# Mutating a minibinder against a Vibrio Rieske-like protein

Target sequence: MAALTKVKLCQLDDLMPFLGATVLIEGEHVALFYIPDSGVYAVQDWDPIGKAYVMSRGIVGDIDGKMCVASPLYKQHFSLKSGQCLEDDAHCLKTWQVTVDDNQVCHLVEE

Starting binder sequence: GKKAILALNKDNEPSETTKKIVEELSKLGMNVEPVPASPFADQYIFIVEKEGKRFVIIIEKKDADEIVKEIAKIVEEKLNQ

In silico complex, binder last:
């Protein structure tokens, strides 16, 4: 049975709605996005197309009902849920589950 | 367990070093947009436009004067391609 590990991130109200935050977890650069009424999403910060750690600086948007983040470099859109690039099937961001507990504490779930 | 270090993007004002680089490159005829990278990465990112062409330049943090010279060289080389 695989054990799930939770890494404490922050209080929910430390995050500004729609504005990305950056997390470093043992060398991993993670972008967090708080989307009110939907949740907190975590994707890798590395833009595999732009080749820089910039996804937390991206603009959150909705494309055909899909919540996404656009890279600030070349404007490719990545799904916040799956990490899939909408324009190019060859690229997908790593994602993590984020939970918000009853005390409004955000945790990143690792498998 | 693992420790997470959070950096909030609300403090996204360009540094004085970044502002200096943008100013100097503008004097060389470039339109320059700094892009803040991860605060945990040791790099500057600039989107530079010159002569109708757009360049994304990623460069290690170092002395501002060295960065200006290096970016100018990169842009001129790419314009001559």
């Amino acid at each position: 049975m695989a054990a799930l590990t939770k890494v404490k991130l922050c209080q929910l109200d430390d995050l500004m709605p729609f504005l990305g935050a950056t997390v470093l977890i043992e060398g991993e650069h993670v972008a967090l996005f708080y989307i009110p009424d939907s949740g907190v999403y975590a994707v890798q910060d590395w833009d595999p197309i732009g080749k820089a750690y910039v996804m937390s600086r991206g603009i959150v948007g909705d494309i055909d009902g899909k919540m996404c983040v656009a890279s600030p470099l070349y404007k490719q859109h990545f799904s916040l849920k799956s990490g899939q690039c909408l324009e190019d099937d060859a690229h997908c961001l790593k994602t993590w589950q984020v939970t918000v507990d009853d005390n409004q504490v955000c945790h990143l779930v690792e498998e | 367990g693992k420790k997470a270090i959070l950096a909030l993007n609300k403090d996204n004002e360009p540094s004085e070093t970044t502002k200096k680089i943008v100013e100097e490159l503008s004097k060389l005829g470039m339109n320059v947009e700094p892009v803040p990278a991860s605060p945990f990465a040791d790099q500057y990112i600039f989107i530079v436009e010159k002569e109708g062409k757009r360049f994304v330049i990623i460069i290690e943090k170092k002395d501002a004067d060295e960065i200006v010279k290096e970016i100018a060289k990169i842009v001129e080389e790419k314009l001559n391609q």

The target is a Rieske-like [2Fe-2S] domain-containing protein from Vibrio, possibly a single domain of it. The site for this 81-residue minibinder includes the target's strand from Ala21 to Ile25, its loops around Tyr53 and Leu73, and its helical Arg57.

All structures and binding effects here come from computation rather than measurement. Each mutant is made from and compared with the incumbent, the best design so far. Residues belong to the binder unless identified as the target's.

## A4E+N9D

What if Ala4, against target Leu9 and Ile25, and Asn9, hydrogen-bonded to target Gly20, Ser56 and Arg57, both turn acidic?

Predicted binding is greatly reduced. Asp9 forms a salt bridge with target Arg57, but Glu4 makes only glancing contact and Lys2 loses its bridge to target Glu110. A charge may suit the nonpolar patch at position 4 poorly.

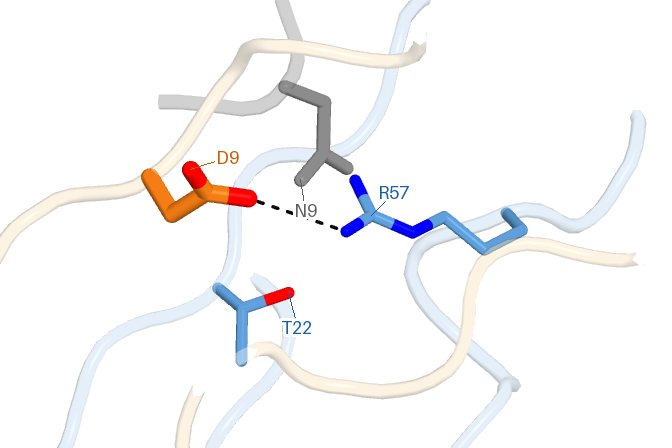
N9D near target Thr22 and Arg57, with the old binder laid onto the new pose (old side chain gray, new orange, target residues blue). Only one of the repeated predictions is pictured each time, with dashes for its possible hydrogen bonds; the description keeps to bonds found in a majority of the models.

## I5K+R54E

Ile5 shares a backbone hydrogen bond with target Leu24, and Arg54 bonds to the backbone of target Leu73. What do lysine and glutamate do in their places?

They leave predicted binding essentially unchanged, and the incumbent stays. Lys5 keeps the backbone bond and rests against target Leu24, while Glu54 has no lasting contact. Arg54's bond seems dispensable, unless the lysine compensates.

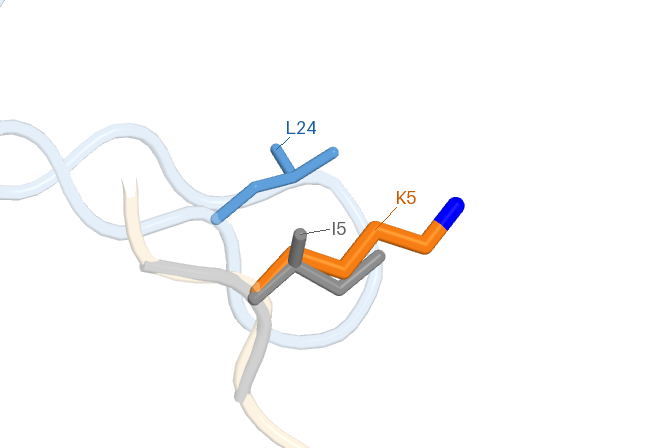
I5K beside target Leu24.

## A7E+A37M

Ala7 and Ala37 hydrogen-bond through their backbones to target Thr22 and Arg57, respectively. How do glutamate and methionine compare?

The pair is predicted to destabilize the complex severely. The binder cannot be placed reliably, so crowding by the longer side chains is only a guess.

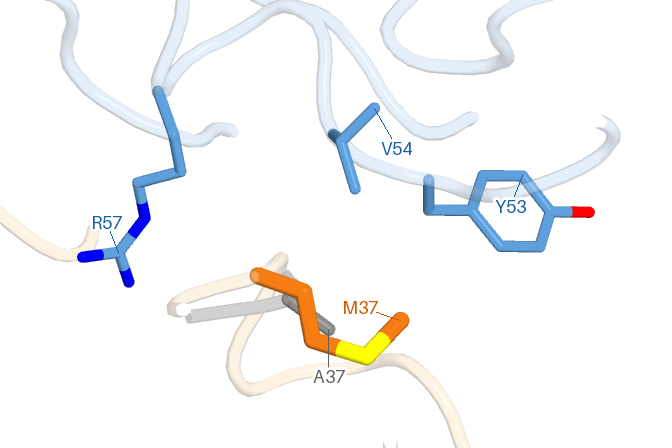
A37M with target Tyr53, Val54 and Arg57.

## A7V+L8Y

What follows when valine replaces Ala7, the backbone partner of target Thr22, and tyrosine replaces Leu8, which grazes target Asp14, Leu15 and Ala21?

Predicted binding is sharply reduced, and no dependable arrangement emerges. A second loss involving Ala7 suggests limited room there, though neither mutant isolates it.

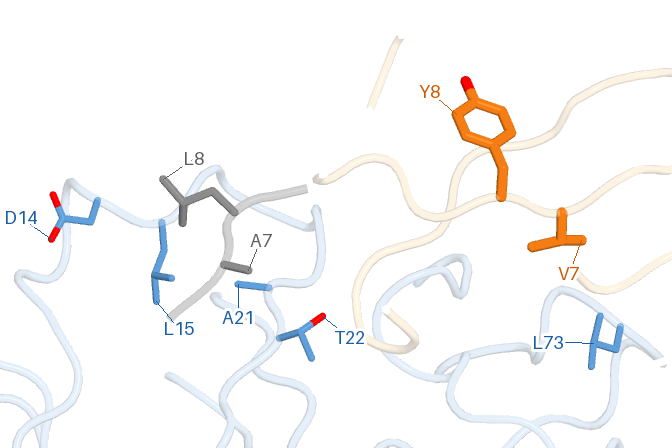
A7V+L8Y laid onto the earlier pose, near target Asp14, Leu15, Ala21 and Thr22.

## A4L+I5F+V56M

Ala4 touches target Leu9 and Ile25, Ile5 pairs with target Leu24, and Val56 meets target Leu73 and Tyr74. What comes of larger nonpolar residues at all three?

Strong destabilization is predicted, with the binder's position left uncertain. The added bulk may outgrow the available space, but no single mutation can be blamed.

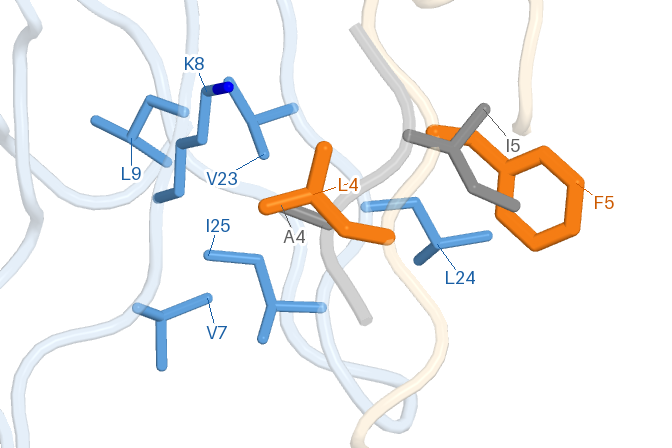
A4L+I5F among target Val7, Leu9, Leu24 and Ile25.

## F40I+Q43R

Phe40 lies across target Thr22, Val23 and Leu24, while Gln43 brushes target Ala52 and Tyr53. What if they become isoleucine and arginine?

Predicted binding is reduced by a wide margin, leaving no trustworthy model of the contacts. Isoleucine may cover the target strand less well than the flat ring, or arginine may fit poorly.

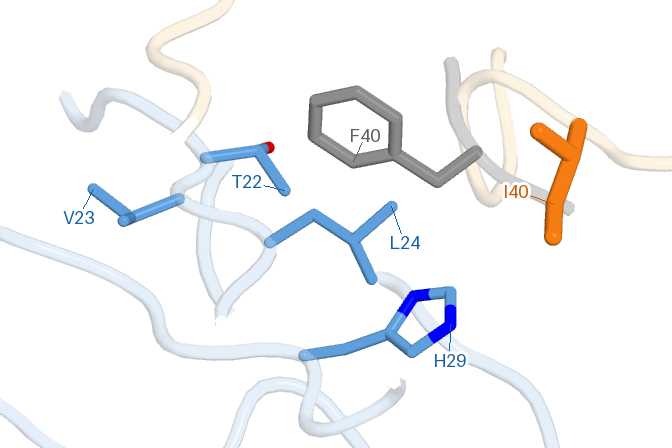
F40I with target Thr22, Val23, Leu24 and His29.

## A4P+A41S

How does the binder fare with proline for Ala4, beside target Leu9 and Ile25, and serine for Ala41, against target Tyr53?

Predicted binding is reduced. Pro4 keeps alanine's contacts and adds target Val7, while Ser41 only skims target His29 and Tyr53. These shifts do not clearly explain the loss.

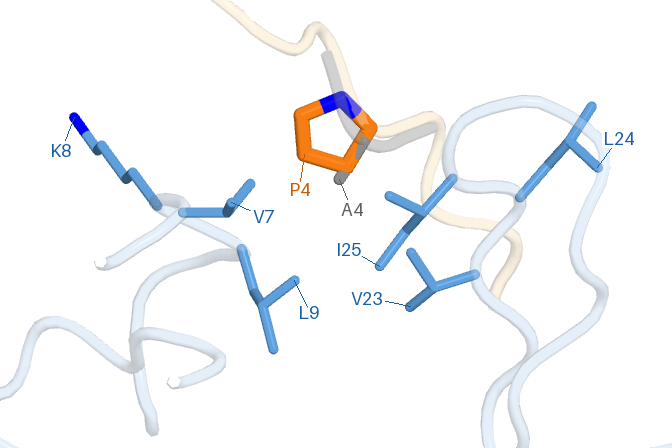
A4P near target Val7, Leu9 and Ile25.

## P36R+I58V

Loop residue Pro36 touches target Arg57 and bonds to it through the backbone, while Ile58, on the third strand, touches target Ala52. What do arginine and valine bring?

Predicted binding is improved, and this mutant becomes the incumbent. Both positions keep those contacts, Gln43 gains a hydrogen bond to the backbone of target Tyr53, and Asn12 loses one to target Arg57. Since Arg36 brings like charges together, the benefit may come from a freer loop or the smaller valine.

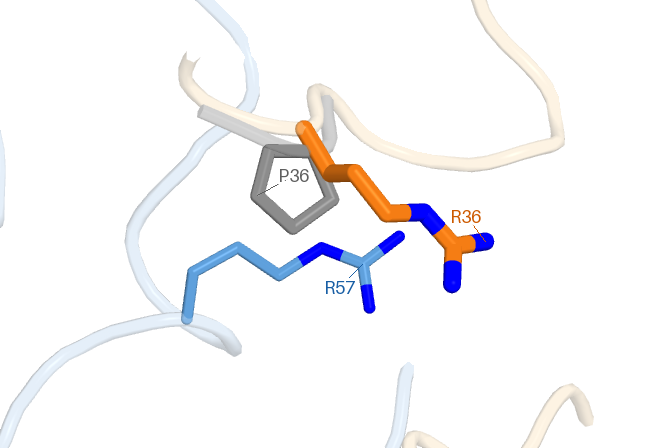
P36R beside target Arg57.

## Q43V+I47M+R54L

Gln43 now engages target Ala52 and Tyr53, Ile47 grazes target Pro72 and Leu73, and Arg54 bonds to that leucine's backbone. What if valine, methionine and leucine take over?

They are predicted to destabilize the complex greatly, and the docking becomes unreliable. Valine and leucine cannot make side-chain hydrogen bonds. As Arg54 proved replaceable earlier, losing Gln43 is the likelier cost.

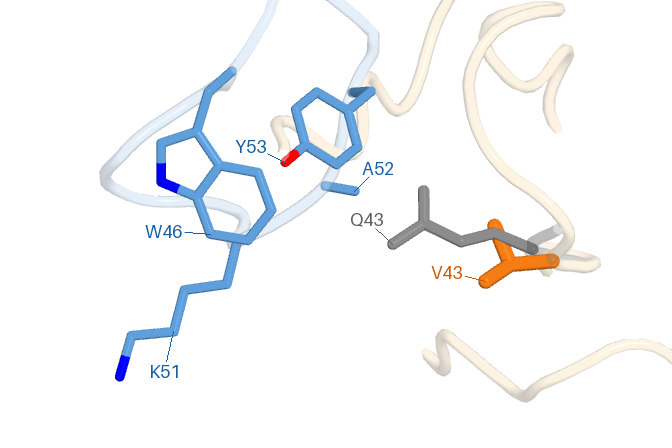
Q43V laid onto the earlier pose, near target Lys51, Ala52 and Tyr53.

## L8N+I45Q

What is the effect of amides replacing Leu8, loosely beside target Asp14, Leu15 and Ala21, and Ile45, on the second strand against target Ala52?

Predicted binding is heavily reduced, with no clear binding mode. Burying polar Gln45 against a nonpolar surface could be responsible.

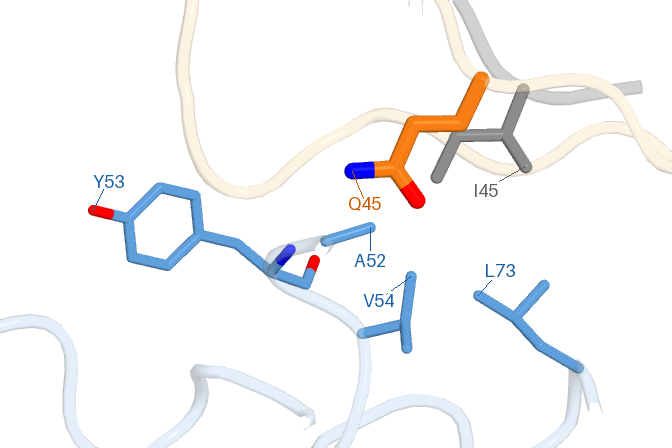
I45Q laid onto the earlier pose, near target Ala52, Val54 and Leu73.

## L8I+S38K

Leu8 sits lightly by target Ala21, whereas Ser38 hydrogen-bonds to target His29 and pairs backbones with target Tyr53. How do isoleucine and lysine perform?

The complex is predicted to be strongly destabilized, and its geometry is unresolved. A long, charged lysine probably fits badly where serine draws the backbones close.

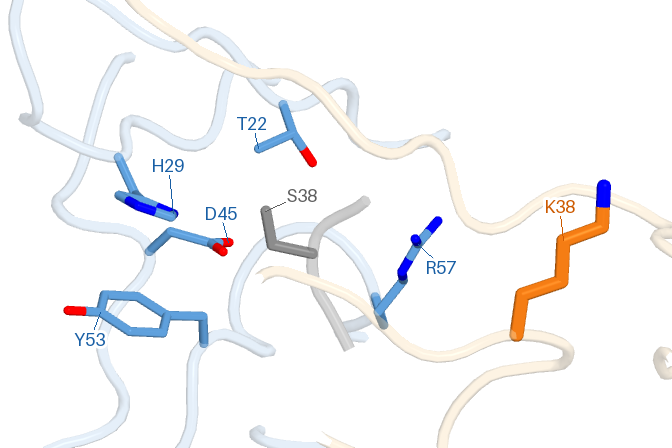
S38K laid onto the earlier pose, near target His29, Asp45, Tyr53 and Arg57.

## Q43N+I47N+V56M

Suppose asparagines replace Gln43, bonded to target Tyr53, and Ile47, near target Pro72, while methionine replaces Val56, against target Leu73 and Tyr74. What results?

Predicted binding is greatly reduced. Met56 keeps valine's contacts, but neither asparagine holds onto the target, Arg36 and Arg54 lose hydrogen bonds, and Val58 leaves target Ala52. Asn43 may be too short to reach glutamine's partner.

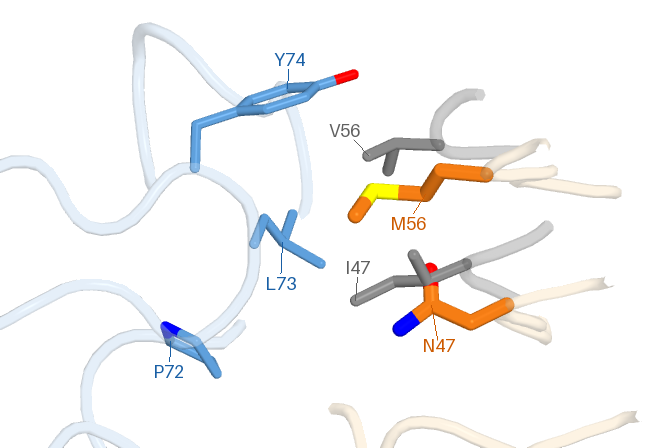
I47N+V56M with target Pro72, Leu73 and Tyr74.

## A7F+P39W

Ala7 bonds to the backbone of target Thr22, and Pro39 rests against the same residue. What happens when both become aromatic?

Severe destabilization is predicted, with no credible placement of the binder. Two large rings around one threonine plausibly force the chains apart.

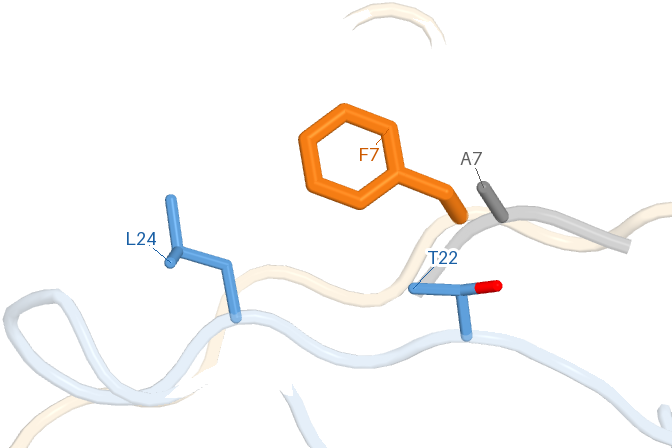
A7F near target Thr22 and Leu24.

## L8F+R36N

What about phenylalanine for Leu8, just reaching target Asp14, Leu15 and Ala21, with asparagine for Arg36, against target Arg57?

Predicted binding is about unchanged, so the incumbent remains. Phe8 settles against all three neighbors, and Asn36 keeps the backbone bond without the like charge. These gains may be offset as Ala4 leaves target Leu9 and Ser38 loses its bond to target His29.

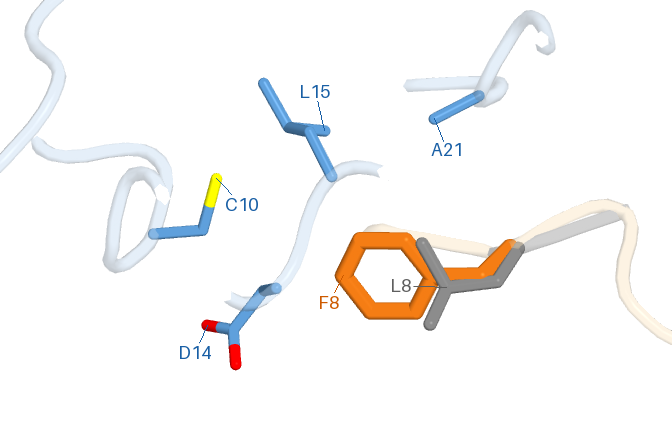
L8F with target Cys10, Asp14, Leu15 and Ala21.

## A7L+L8S

What if Ala7, paired with target Thr22, grows to leucine while Leu8, near target Asp14, Leu15 and Ala21, shrinks to serine?

This is predicted to destabilize the complex. Leu7 keeps the backbone bond and Ser8 still brushes target Ala21, so the contacts offer little explanation.

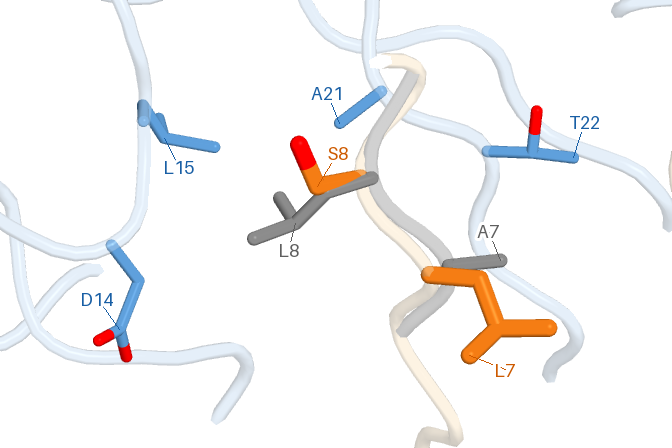
A7L+L8S beside target Asp14, Leu15, Ala21 and Thr22.

## N9M+S38W

Asn9 hydrogen-bonds to target Gly20, Ser56 and Arg57, and Ser38 to target His29 and Tyr53. How do methionine and tryptophan serve instead?

Predicted binding is drastically reduced, and the binder finds no well-defined seat. Lost hydrogen bonds may contribute, and tryptophan, like lysine, is probably too large for position 38.

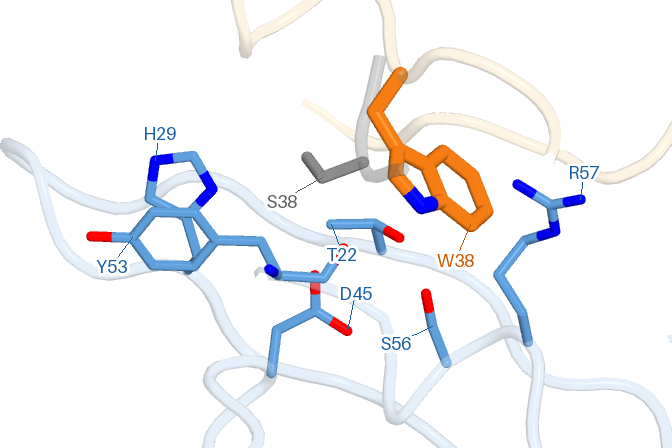
S38W among target His29, Asp45, Tyr53 and Arg57.

## N12Q+A41S

Asn12 now has no persistent target contact, and Ala41 leans on target Tyr53. What do glutamine and serine change?

They are predicted to stabilize the complex, and both are carried forward. The contacts do not show why: Gln12 stays unengaged, Ser41 touches target Tyr53, and Asn9 loses its bonds to the target backbone. The earlier loss with A4P+A41S may therefore reflect the proline, although the background differs.

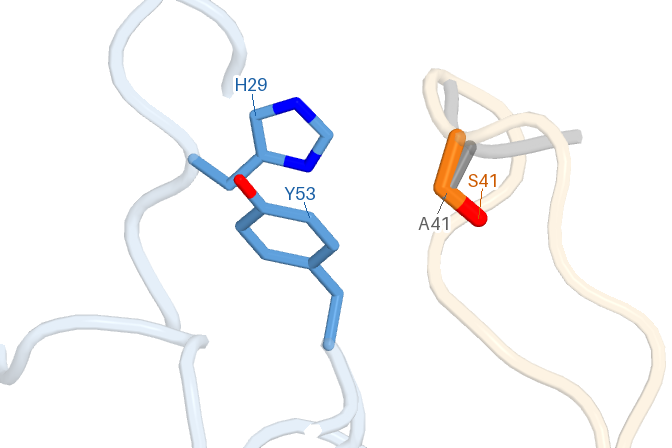
A41S with target His29 and Tyr53.

## L8P+I45V+V56P

Leu8 grazes target Asp14 and Ala21, Ile45 touches target Ala52, and Val56 meets target Leu73 and Tyr74. Where do proline, valine and proline lead?

Predicted binding is improved, giving a new incumbent. Pro8 has no regular contact, Val45 shifts to target Val54 and Leu73, and Pro56 keeps valine's partners. Val35 trades target Leu73 for target Val54 and Arg57, and Ala37 loses its bond to that arginine. A closer nonpolar fit around target Val54 may explain the gain.

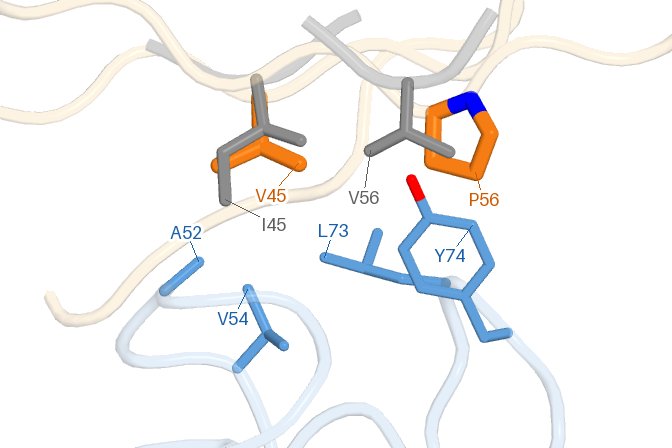
I45V+V56P with target Ala52, Val54, Leu73 and Tyr74.

## V45Y+R54H

Val45 sits against target Val54 and Leu73, and Arg54 bonds to the backbones of target Pro72 and Leu73. What if tyrosine and histidine replace them?

The mutant is predicted to destabilize the complex greatly, and its contacts cannot be read with confidence. Tyrosine may overfill valine's space, while histidine lacks arginine's reach.

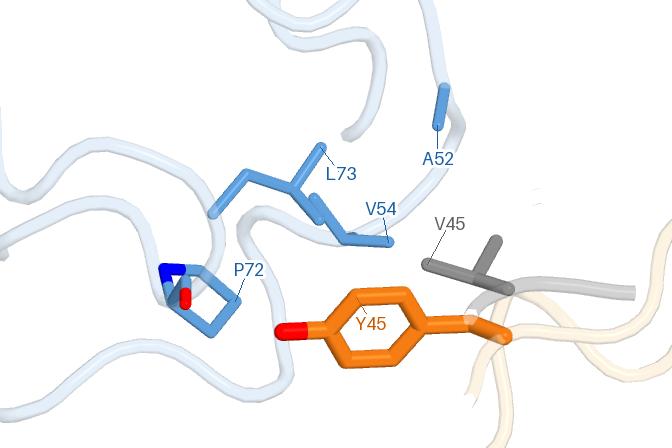
V45Y near target Ala52, Val54, Pro72 and Leu73.

## P36R+I58V+N12Q+A41S+L8P+I45V+V56P

The best design carries these seven mutations. Its predicted binding is greatly improved over the start, and its interface is modelled with confidence.

Final binder sequence: GKKAILAPNKDQEPSETTKKIVEELSKLGMNVEPVRASPFSDQYVFIVEKEGKRFPIVIEKKDADEIVKEIAKIVEEKLNQ

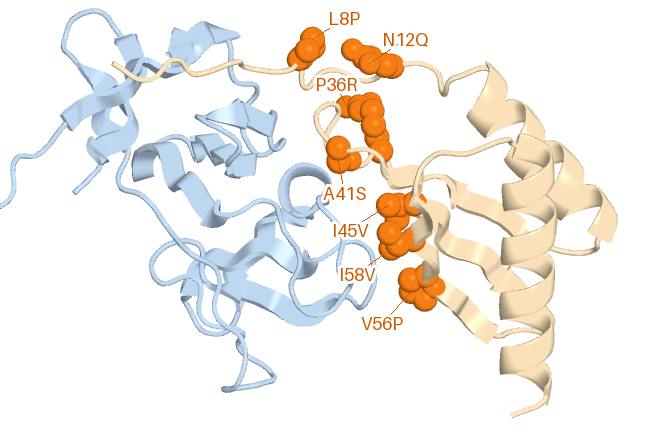
The whole final complex, with the target pale blue, the binder pale orange and the side chains that differ from the start as orange spheres.

## What does this target want from a binder?

The predictions favor backbone pairing from binder positions 5, 7 and 38 to target Leu24, Thr22 and Tyr53, respectively, with small residues at 4, 7 and 38. Phe40 covers the target strand, and Lys2 forms a salt bridge with target Glu110.

Around target Ala52, Val54 and Leu73, they favor compact nonpolar residues such as the binder's Val35, Val45, Pro56 and Val58. Long polar side chains reach the target backbone from Gln43 and, apparently less critically, Arg54. Positions 8 and 36 accept quite different residues.

The predictions disfavor mutants that enlarge positions 4, 7 or 38, replace Phe40 or Gln43, or put a polar or bulky residue at 45. Because every mutant combines mutations, these preferences for individual positions remain inferences.